# Minibinder design against phosphohistidine phosphatase SixA

The target is phosphohistidine phosphatase SixA from Pseudoteredinibacter.

Target sequence: MRLFILRHGQASYQAPSDAERELTERGRLETEIIIREHLVQLNHPPVIVSSPYVRAQQTAQIAAEQLGLASQSIEAIKRAPWQELRSESSPERTITRIGEWFEHNPGRDLLCVSHQPLVGQLINILADLIPGRHMMGTSALACLEGEDCLPACMDLLALHQP

Starting binder sequence: NEEFIESMLEFVAEVGENREEYKGLNPQQMMYAIRDEGFTKKEAKITLRVVGKQRGFDPEELEKVLASQ

Folding the sequences together gives this model.
């Protein structure tokens, strides 16, 4: 199985709440670049899931568009956000949900759009690594591979910055 | 915690340079920016106190933001 972890793009701090912060133009462009350079080449695009926060949803929509997903698939991302991908979620709960998803979706890959510090925690736990804060900048993309979504059971194949 | 201190001081320096993305942020918005850098909740509280001293945030407003974390 392959697990892709994408940190949302750069987002504005001028918002009525954290949940409503929106991507900047730079955040949109960097997301387009990272997906086009690293995921468009895949023979089979991953299924995309996202945190409910606006900046993560906007990032996921851009990724879905760059990957050429059907409109129904793009709309499904918005209708079925994962609360376990919010920045405040425990990484153990997030790993459990990802593992259950792979059990029910054999032969499929997953792209999770999420936030710091959670994205760094997931990489640390799954691949037994400690990525630097700078390596998981906005729009950073990690690719993990393994047979089980369990602590220390995956390998970090790549970590891309825009 | 040497990695945290280095990262925090680097961020504090960027805020002190008053880069465009940090201009005019209130304590809550500054906390958003700090969490975006990947600091944990504990680290973010420490960092906001340091930035708040630098920016001269109102102590009552700062405490309210810290308590909501």
């Amino acid at each position: 199985m392959r697990l892709f972890i994408l940190r949302h793009g750069q987002a504005s701090y001028q918002a009525p709440s954290d949940a409503e912060r929106e991507l900047t133009e730079r955040g949109r462009l960097e997301t387009e670049i990272i997906i086009r350079e690293h995921l468009v080449q895949l023979n089979h695009p991953p299924v995309i899931v996202s945190s409910p926060y606006v900046r993560a949803q906007q990032t996921a929509q851009i990724a879905a568009e760059q990957l050429g997903l059907a409109s129904q698939s793009i709309e499904a991302i918005k209708r079925a956000p994962w609360q376990e991908l919010r920045s405040e979620s425990s990484p153990e709960r997030t790993i459990t949900r990802i593992g259950e998803w792979f059990e029910h979706n054999p032969g499929r890959d997953l792209l999770c759009v999420s936030h710091q510090p959670l994205v760094g925690q997931l990489i640390n736990i799954l691949a037994d690594l400690i990525p630097g804060r700078h390596m998981m900048g906005t729009s950073a993309l990690a690719c993990l591979e393994g047979e089980d979504c369990l602590p220390a059971c995956m390998d970090l194949l790549a970590l891309h910055q825009p | 915690n040497e990695e945290f201190i280095e990262s925090m001081l680097e961020f504090v320096a960027e805020v002190g340079e008053n880069r465009e993305e940090y201009k005019g942020l209130n304590p809550q918005q500054m906390m958003y920016a700090i969490r975006d850098e990947g600091f944990t909740k504990k680290e973010a509280k420490i960092t906001l106190r340091v930035v708040g001293k630098q920016r001269g945030f109102d102590p009552e407003e700062l405490e309210k933001v810290l308590a909501s974390q």

All structures and binding outcomes here are computed predictions, not measurements.

## Trial 1: Phe4→Leu + Ala33→Ile

With Phe4→Leu + Ala33→Ile, the modelled interaction gets weaker. The binder's Phe4, in helix 1, has no consistent target contact, while Ala33, in helix 2, rests against the target's Tyr13. The variant cannot be placed reliably on the target. Isoleucine may crowd the tyrosine ring, but neither swap is tested alone.

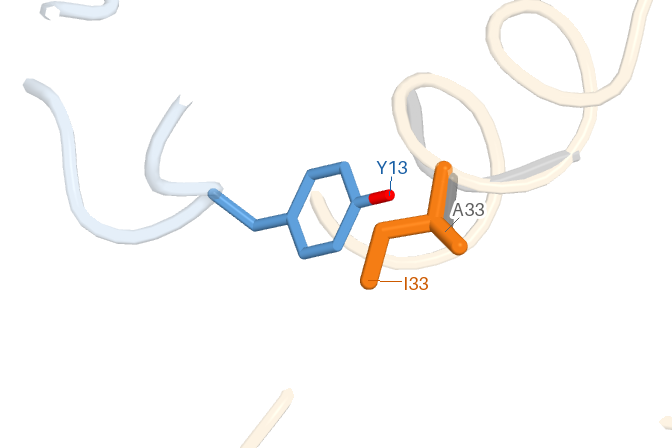
Ala33→Ile overlaid on the parent's pose, with the old side chain in gray, the new one in orange and the target's Tyr13 in blue. These views use one predicted model apiece and draw its polar contacts as dashes; the discussion ignores those that don't recur across predictions.

## Trial 2: Gln29→Leu + Ala33→Tyr

The Gln29→Leu + Ala33→Tyr variant is expected to be a weaker binder than the parent sequence. Leucine cannot reproduce the hydrogen bond from the binder's Gln29 to the target's Gln14, and tyrosine adds bulk where Ala33 meets the target's Tyr13. Either could contribute, though no dependable binding arrangement emerges to show how.

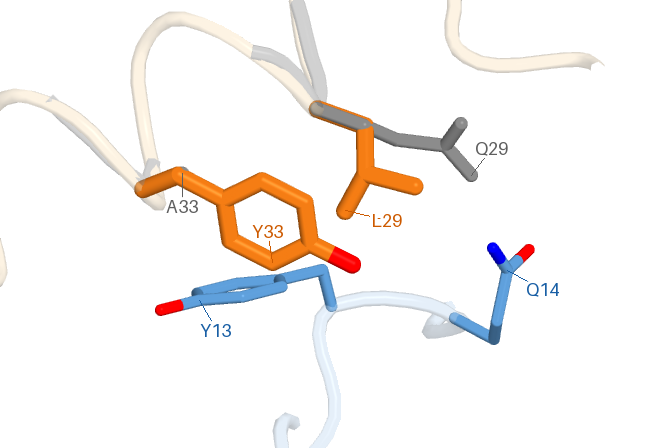
Gln29→Leu + Ala33→Tyr overlaid on the parent's pose, with the target's Tyr13 and Gln14.

## Trial 3: Glu21→Leu + Leu25→Val

Glu21→Leu + Leu25→Val makes the modelled interaction stronger. In the binder's loop between helices 1 and 2, Glu21 only grazes the target's Tyr13, whereas Leu21 nestles against both that ring and the target's Gln10. Val25 keeps the Tyr13 contact that Leu25 makes. A nonpolar side chain at 21 plausibly suits the ring better than a carboxylate, although the swaps are not separated.

Elsewhere, the binder's Lys23 gains a backbone hydrogen bond to target Gln14, and binder Gln29 shifts its hydrogen bond from Gln14 to the Tyr13 backbone. Binder Asp36 adds a salt bridge to target Arg55, while binder Tyr32 loses its packing against target Ser17 and Arg21. Both swaps enter the parent sequence.

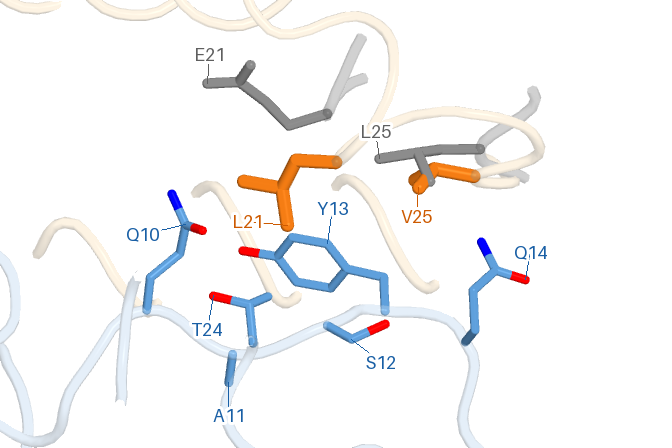
Glu21→Leu + Leu25→Val, with the target's Gln10 through Gln14 and Thr24.

## Trial 4: Ala33→Leu

Ala33→Leu is expected to give a much weaker binder. Alanine's methyl group lies against the target's Tyr13, and with leucine there the binder's placement becomes uncertain. This single swap, consistent with the earlier isoleucine and tyrosine variants, suggests room for only a small side chain.

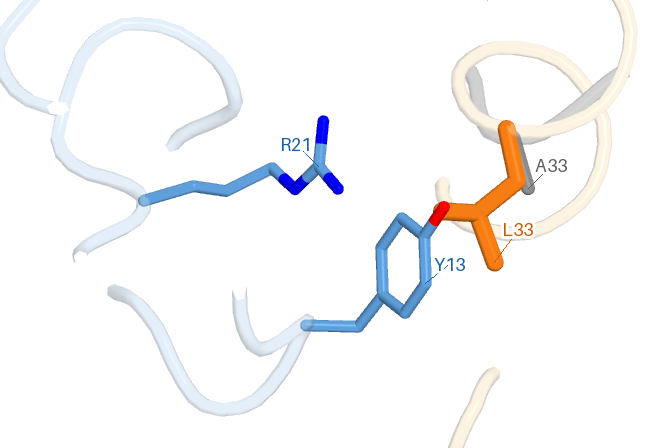
Ala33→Leu overlaid on the parent's pose, with the target's Tyr13 and Arg21.

## Trial 5: Leu21→Ser

The modelled interaction gets much weaker with Leu21→Ser. Leucine covers the target's Gln10 and Tyr13, and serine is probably too short and polar to replace that surface. The variant yields no reliable complex.

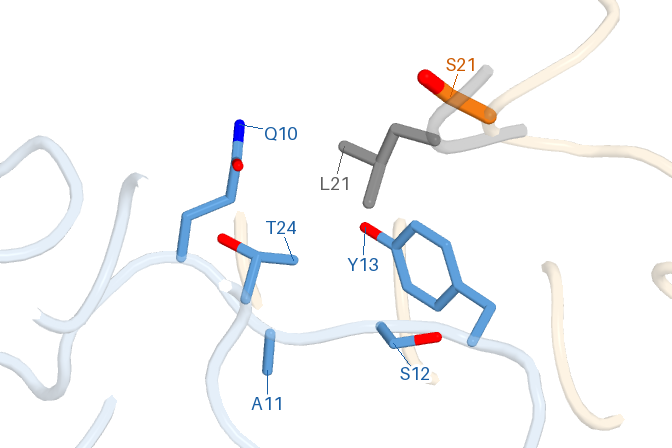
Leu21→Ser, with target residues including Gln10 and Tyr13.

## Trial 6: Arg35→Ile

After Arg35→Ile, the design is expected to be a weaker binder. Arg35, in binder helix 2, only brushes the target's Gln116 and Pro117, and isoleucine keeps just the faint Gln116 contact. Such marginal contacts do not explain the loss.

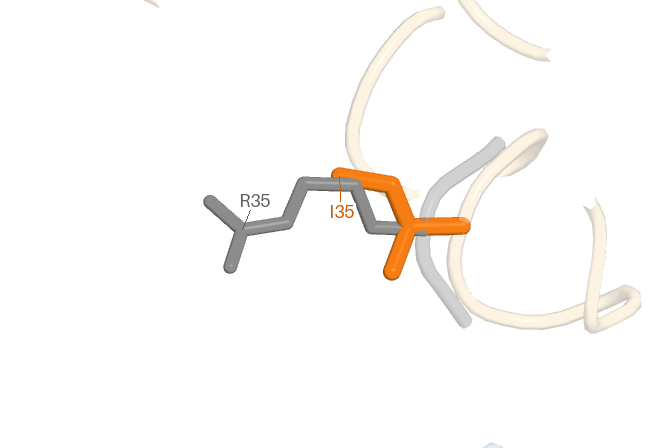
Arg35→Ile, with no target residue near enough to draw.

## Trial 7: Asp36→Ala + Glu37→Lys

Asp36→Ala + Glu37→Lys leaves the modelled interaction much weaker. In binder helix 2, Asp36 forms salt bridges with the target's Arg7, Arg21 and Arg55, and Glu37 also pairs with Arg7. The swaps remove both negative charges and introduce a positive one near these arginines, which likely explains why no convincing complex is predicted.

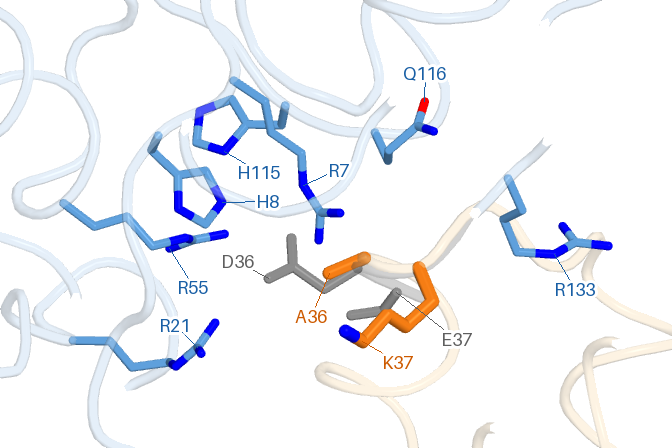
Asp36→Ala + Glu37→Lys overlaid on the parent's pose, with target residues including Arg7, Arg21 and Arg55.

## Trial 8: Glu10→Asp + Val25→Thr

A weaker binder is expected from Glu10→Asp + Val25→Thr. Glu10, in binder helix 1, touches and hydrogen bonds to the target's His134, while the shorter aspartate holds no steady contact. Binder Thr25 still meets target Tyr13, but has a hydroxyl in place of one of valine's methyl groups. Either the lost reach or the added polarity could matter.

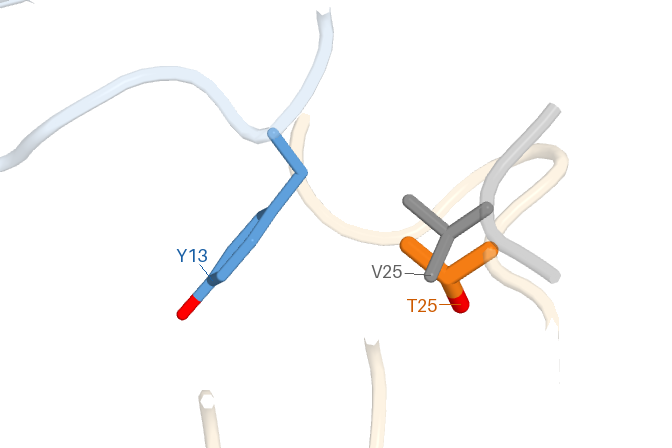
Val25→Thr, with the target's Tyr13.

## Trial 9: Glu37→Leu

With Glu37→Leu, the modelled interaction gets weaker. The salt bridge to the target's Arg7 disappears and leucine finds no lasting partner. A new contact between binder Glu3 and target Arg133 does not make up the difference, suggesting that the charge at 37 is useful even with Asp36 intact.

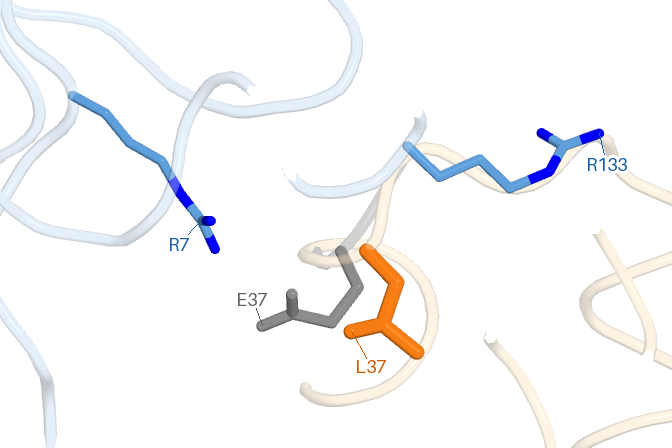
Glu37→Leu, with the target's Arg7 and Arg133.

## Trial 10: Leu21→His

The Leu21→His variant is expected to be a weaker binder. Its position on the target is uncertain, so histidine's contacts cannot be read. The flat, polar ring may fit the target's Gln10 and Tyr13 less well than leucine does.

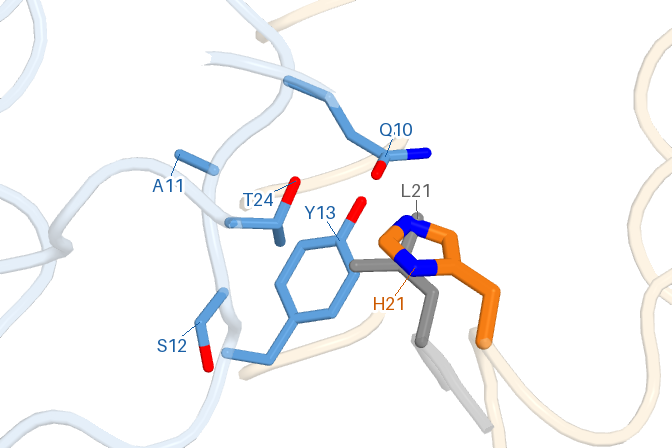
Leu21→His, with the target's Gln10 through Tyr13 and Thr24.

## Trial 11: Asp36→Tyr

Asp36→Tyr makes the modelled interaction much weaker. A bulky neutral ring replaces the compact carboxylate that pairs with three target arginines, and the binder no longer docks reliably. Binder Glu37 remains, so that neighbouring acid apparently cannot compensate.

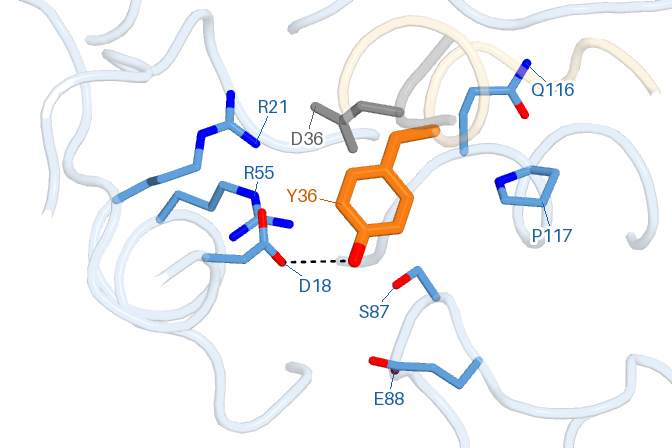
Asp36→Tyr, with target residues including Asp18, Arg21 and Arg55.

## Trial 12: Val25→Tyr

Val25→Tyr is expected to produce a much weaker binder. Leucine, valine and threonine at this loop position all sit against the target's Tyr13, but tyrosine gives no trustworthy arrangement. Its ring may be too large for the space.

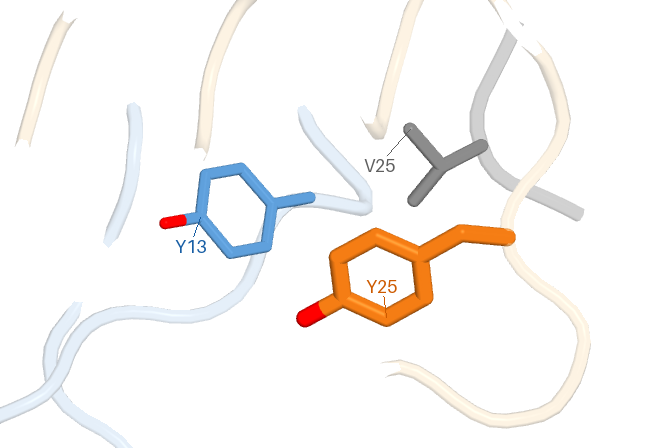
Val25→Tyr, with the target's Tyr13.

## Trial 13: Glu10→His

The modelled interaction is essentially unchanged by Glu10→His, and the swap is not carried forward. Histidine gives up glutamate's hydrogen bond and packing with the target's His134 without gaining another stable contact, so those interactions appear dispensable.

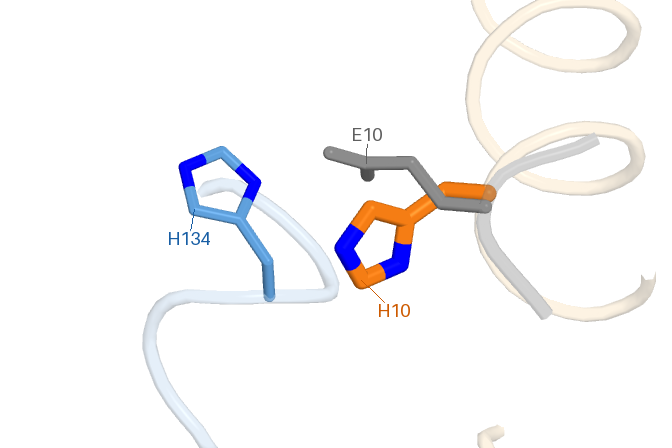
Glu10→His, with the target's His134.

## Trial 14: Glu10→Asp + Leu21→Ile

With Glu10→Asp + Leu21→Ile, the design is expected to be a weaker binder. Binder Asp10 scarcely reaches target His134, while Ile21 retains leucine's contacts with target Gln10 and Tyr13. Isoleucine branches closer to the backbone and may fit less comfortably, but aspartate is never tested alone and could also carry a cost.

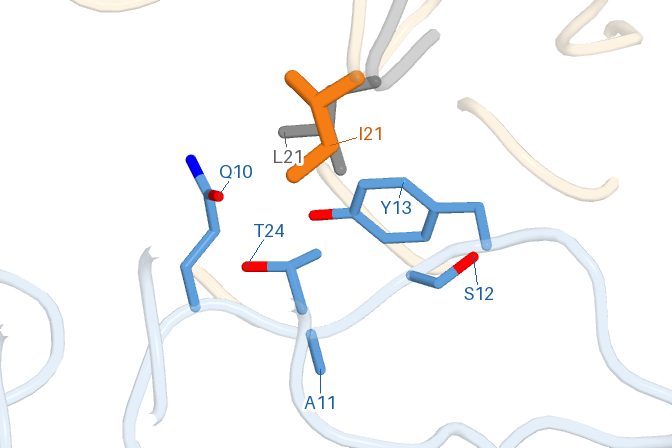
Leu21→Ile, with target residues including Gln10 and Tyr13.

## Trial 15: Asp36→Leu + Phe39→Tyr

The modelled interaction gets much weaker with Asp36→Leu + Phe39→Tyr. Leucine cannot form aspartate's salt bridges, and tyrosine adds a hydroxyl to the binder loop residue that lies against the target's Arg133. The resulting complex is too uncertain to inspect. The other swaps at 36 point to the lost acid, leaving Tyr39's own effect unknown.

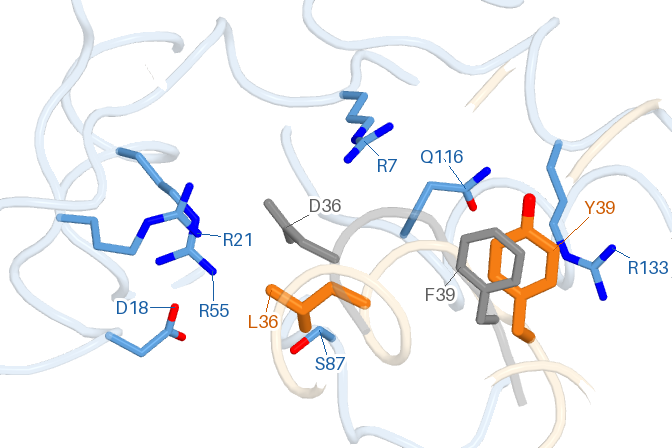
Asp36→Leu + Phe39→Tyr, with target residues including Arg7, Arg21, Arg55 and Arg133.

## Trial 16: Tyr32→Trp

The Tyr32→Trp variant is expected to be a much stronger binder. In the parent sequence, this helix 2 tyrosine packs only against the target's Asp18, whereas tryptophan spans the target's Ser17, Asp18 and Arg21. Binder Gln29 also gains packing against target Tyr13. The broader indole ring probably covers this patch more fully, and aromatic faces often sit favorably beside arginine. The swap joins the parent sequence.

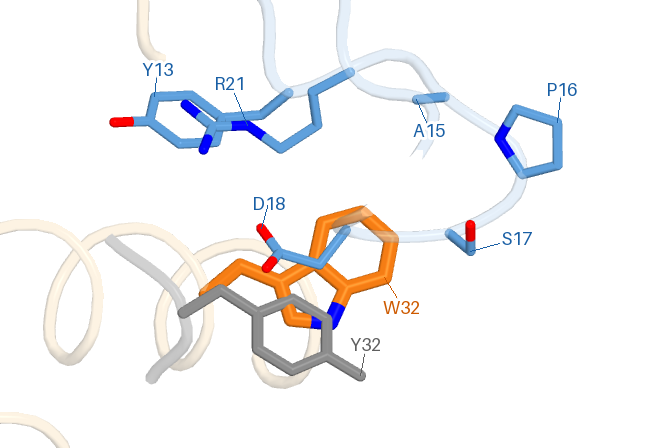
Tyr32→Trp, with target residues including Ser17, Asp18 and Arg21.

## Trial 17: Leu21→Asn

Leu21→Asn makes the modelled interaction much weaker. Asparagine only skims the target's Gln10 and Tyr13, and the backbone hydrogen bond from binder Lys23 to target Gln14 is lost. Because asparagine is roughly leucine's shape but polar, this suggests that nonpolar packing helps seat the whole loop.

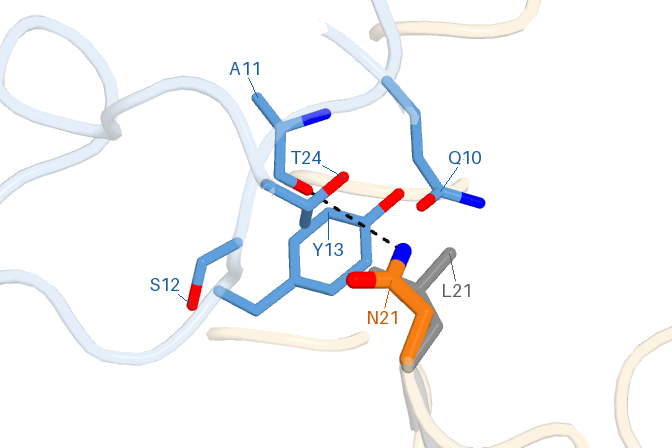
Leu21→Asn, with the target's Gln10 through Tyr13 and Thr24.

## Trial 18: Arg55→Lys

Arg55→Lys in the binder leaves the modelled interaction about the same. Neither side chain at this helix 3 position consistently touches the target, and the positive charge is preserved. The parent sequence keeps arginine.

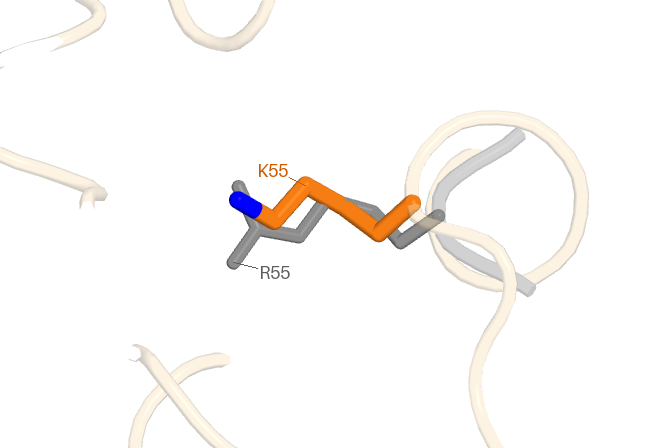
The binder's Arg55→Lys, with no target residue near enough to draw.

## The final design

The best design carries Glu21→Leu + Leu25→Val + Tyr32→Trp. It is expected to be a much stronger binder than the starting design, and its interface is predicted with confidence.

Final binder sequence: NEEFIESMLEFVAEVGENRELYKGVNPQQMMWAIRDEGFTKKEAKITLRVVGKQRGFDPEELEKVLASQ

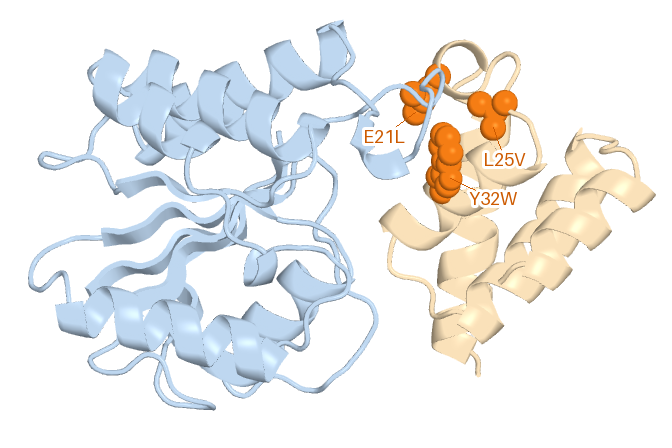
The whole final complex, with the target in pale blue, the binder in pale orange and the side chains that differ from the start as orange spheres.

## What SixA wants from a binder

The predictions favor close nonpolar packing around the target's Tyr13, with leucine at binder position 21, valine at 25 and a small alanine at 33. The binder's Tyr22 and Gln29 also touch this tyrosine, while Gln29 and the Lys23 backbone hydrogen bond to the same target loop. At binder position 32, tryptophan is preferred over tyrosine for covering the target's Ser17, Asp18 and Arg21.

They also favor acids facing the target's arginines. Binder Asp36 bridges target Arg7, Arg21 and Arg55 and hydrogen bonds to His8, while binder Glu37 adds another bridge to Arg7. The binder's Glu3, Ser7, Phe39 and Glu43 surround target Arg133, though none is tested alone. Binder position 10 tolerates histidine and 55 tolerates lysine, without predicted gain.

The changes the predictions disfavor in the binder are polar residues at 21, tyrosine at 25, added bulk at 33 and loss of the acid at 37 or, especially, 36. Isoleucine at 35 is also best avoided, for reasons the contacts do not reveal.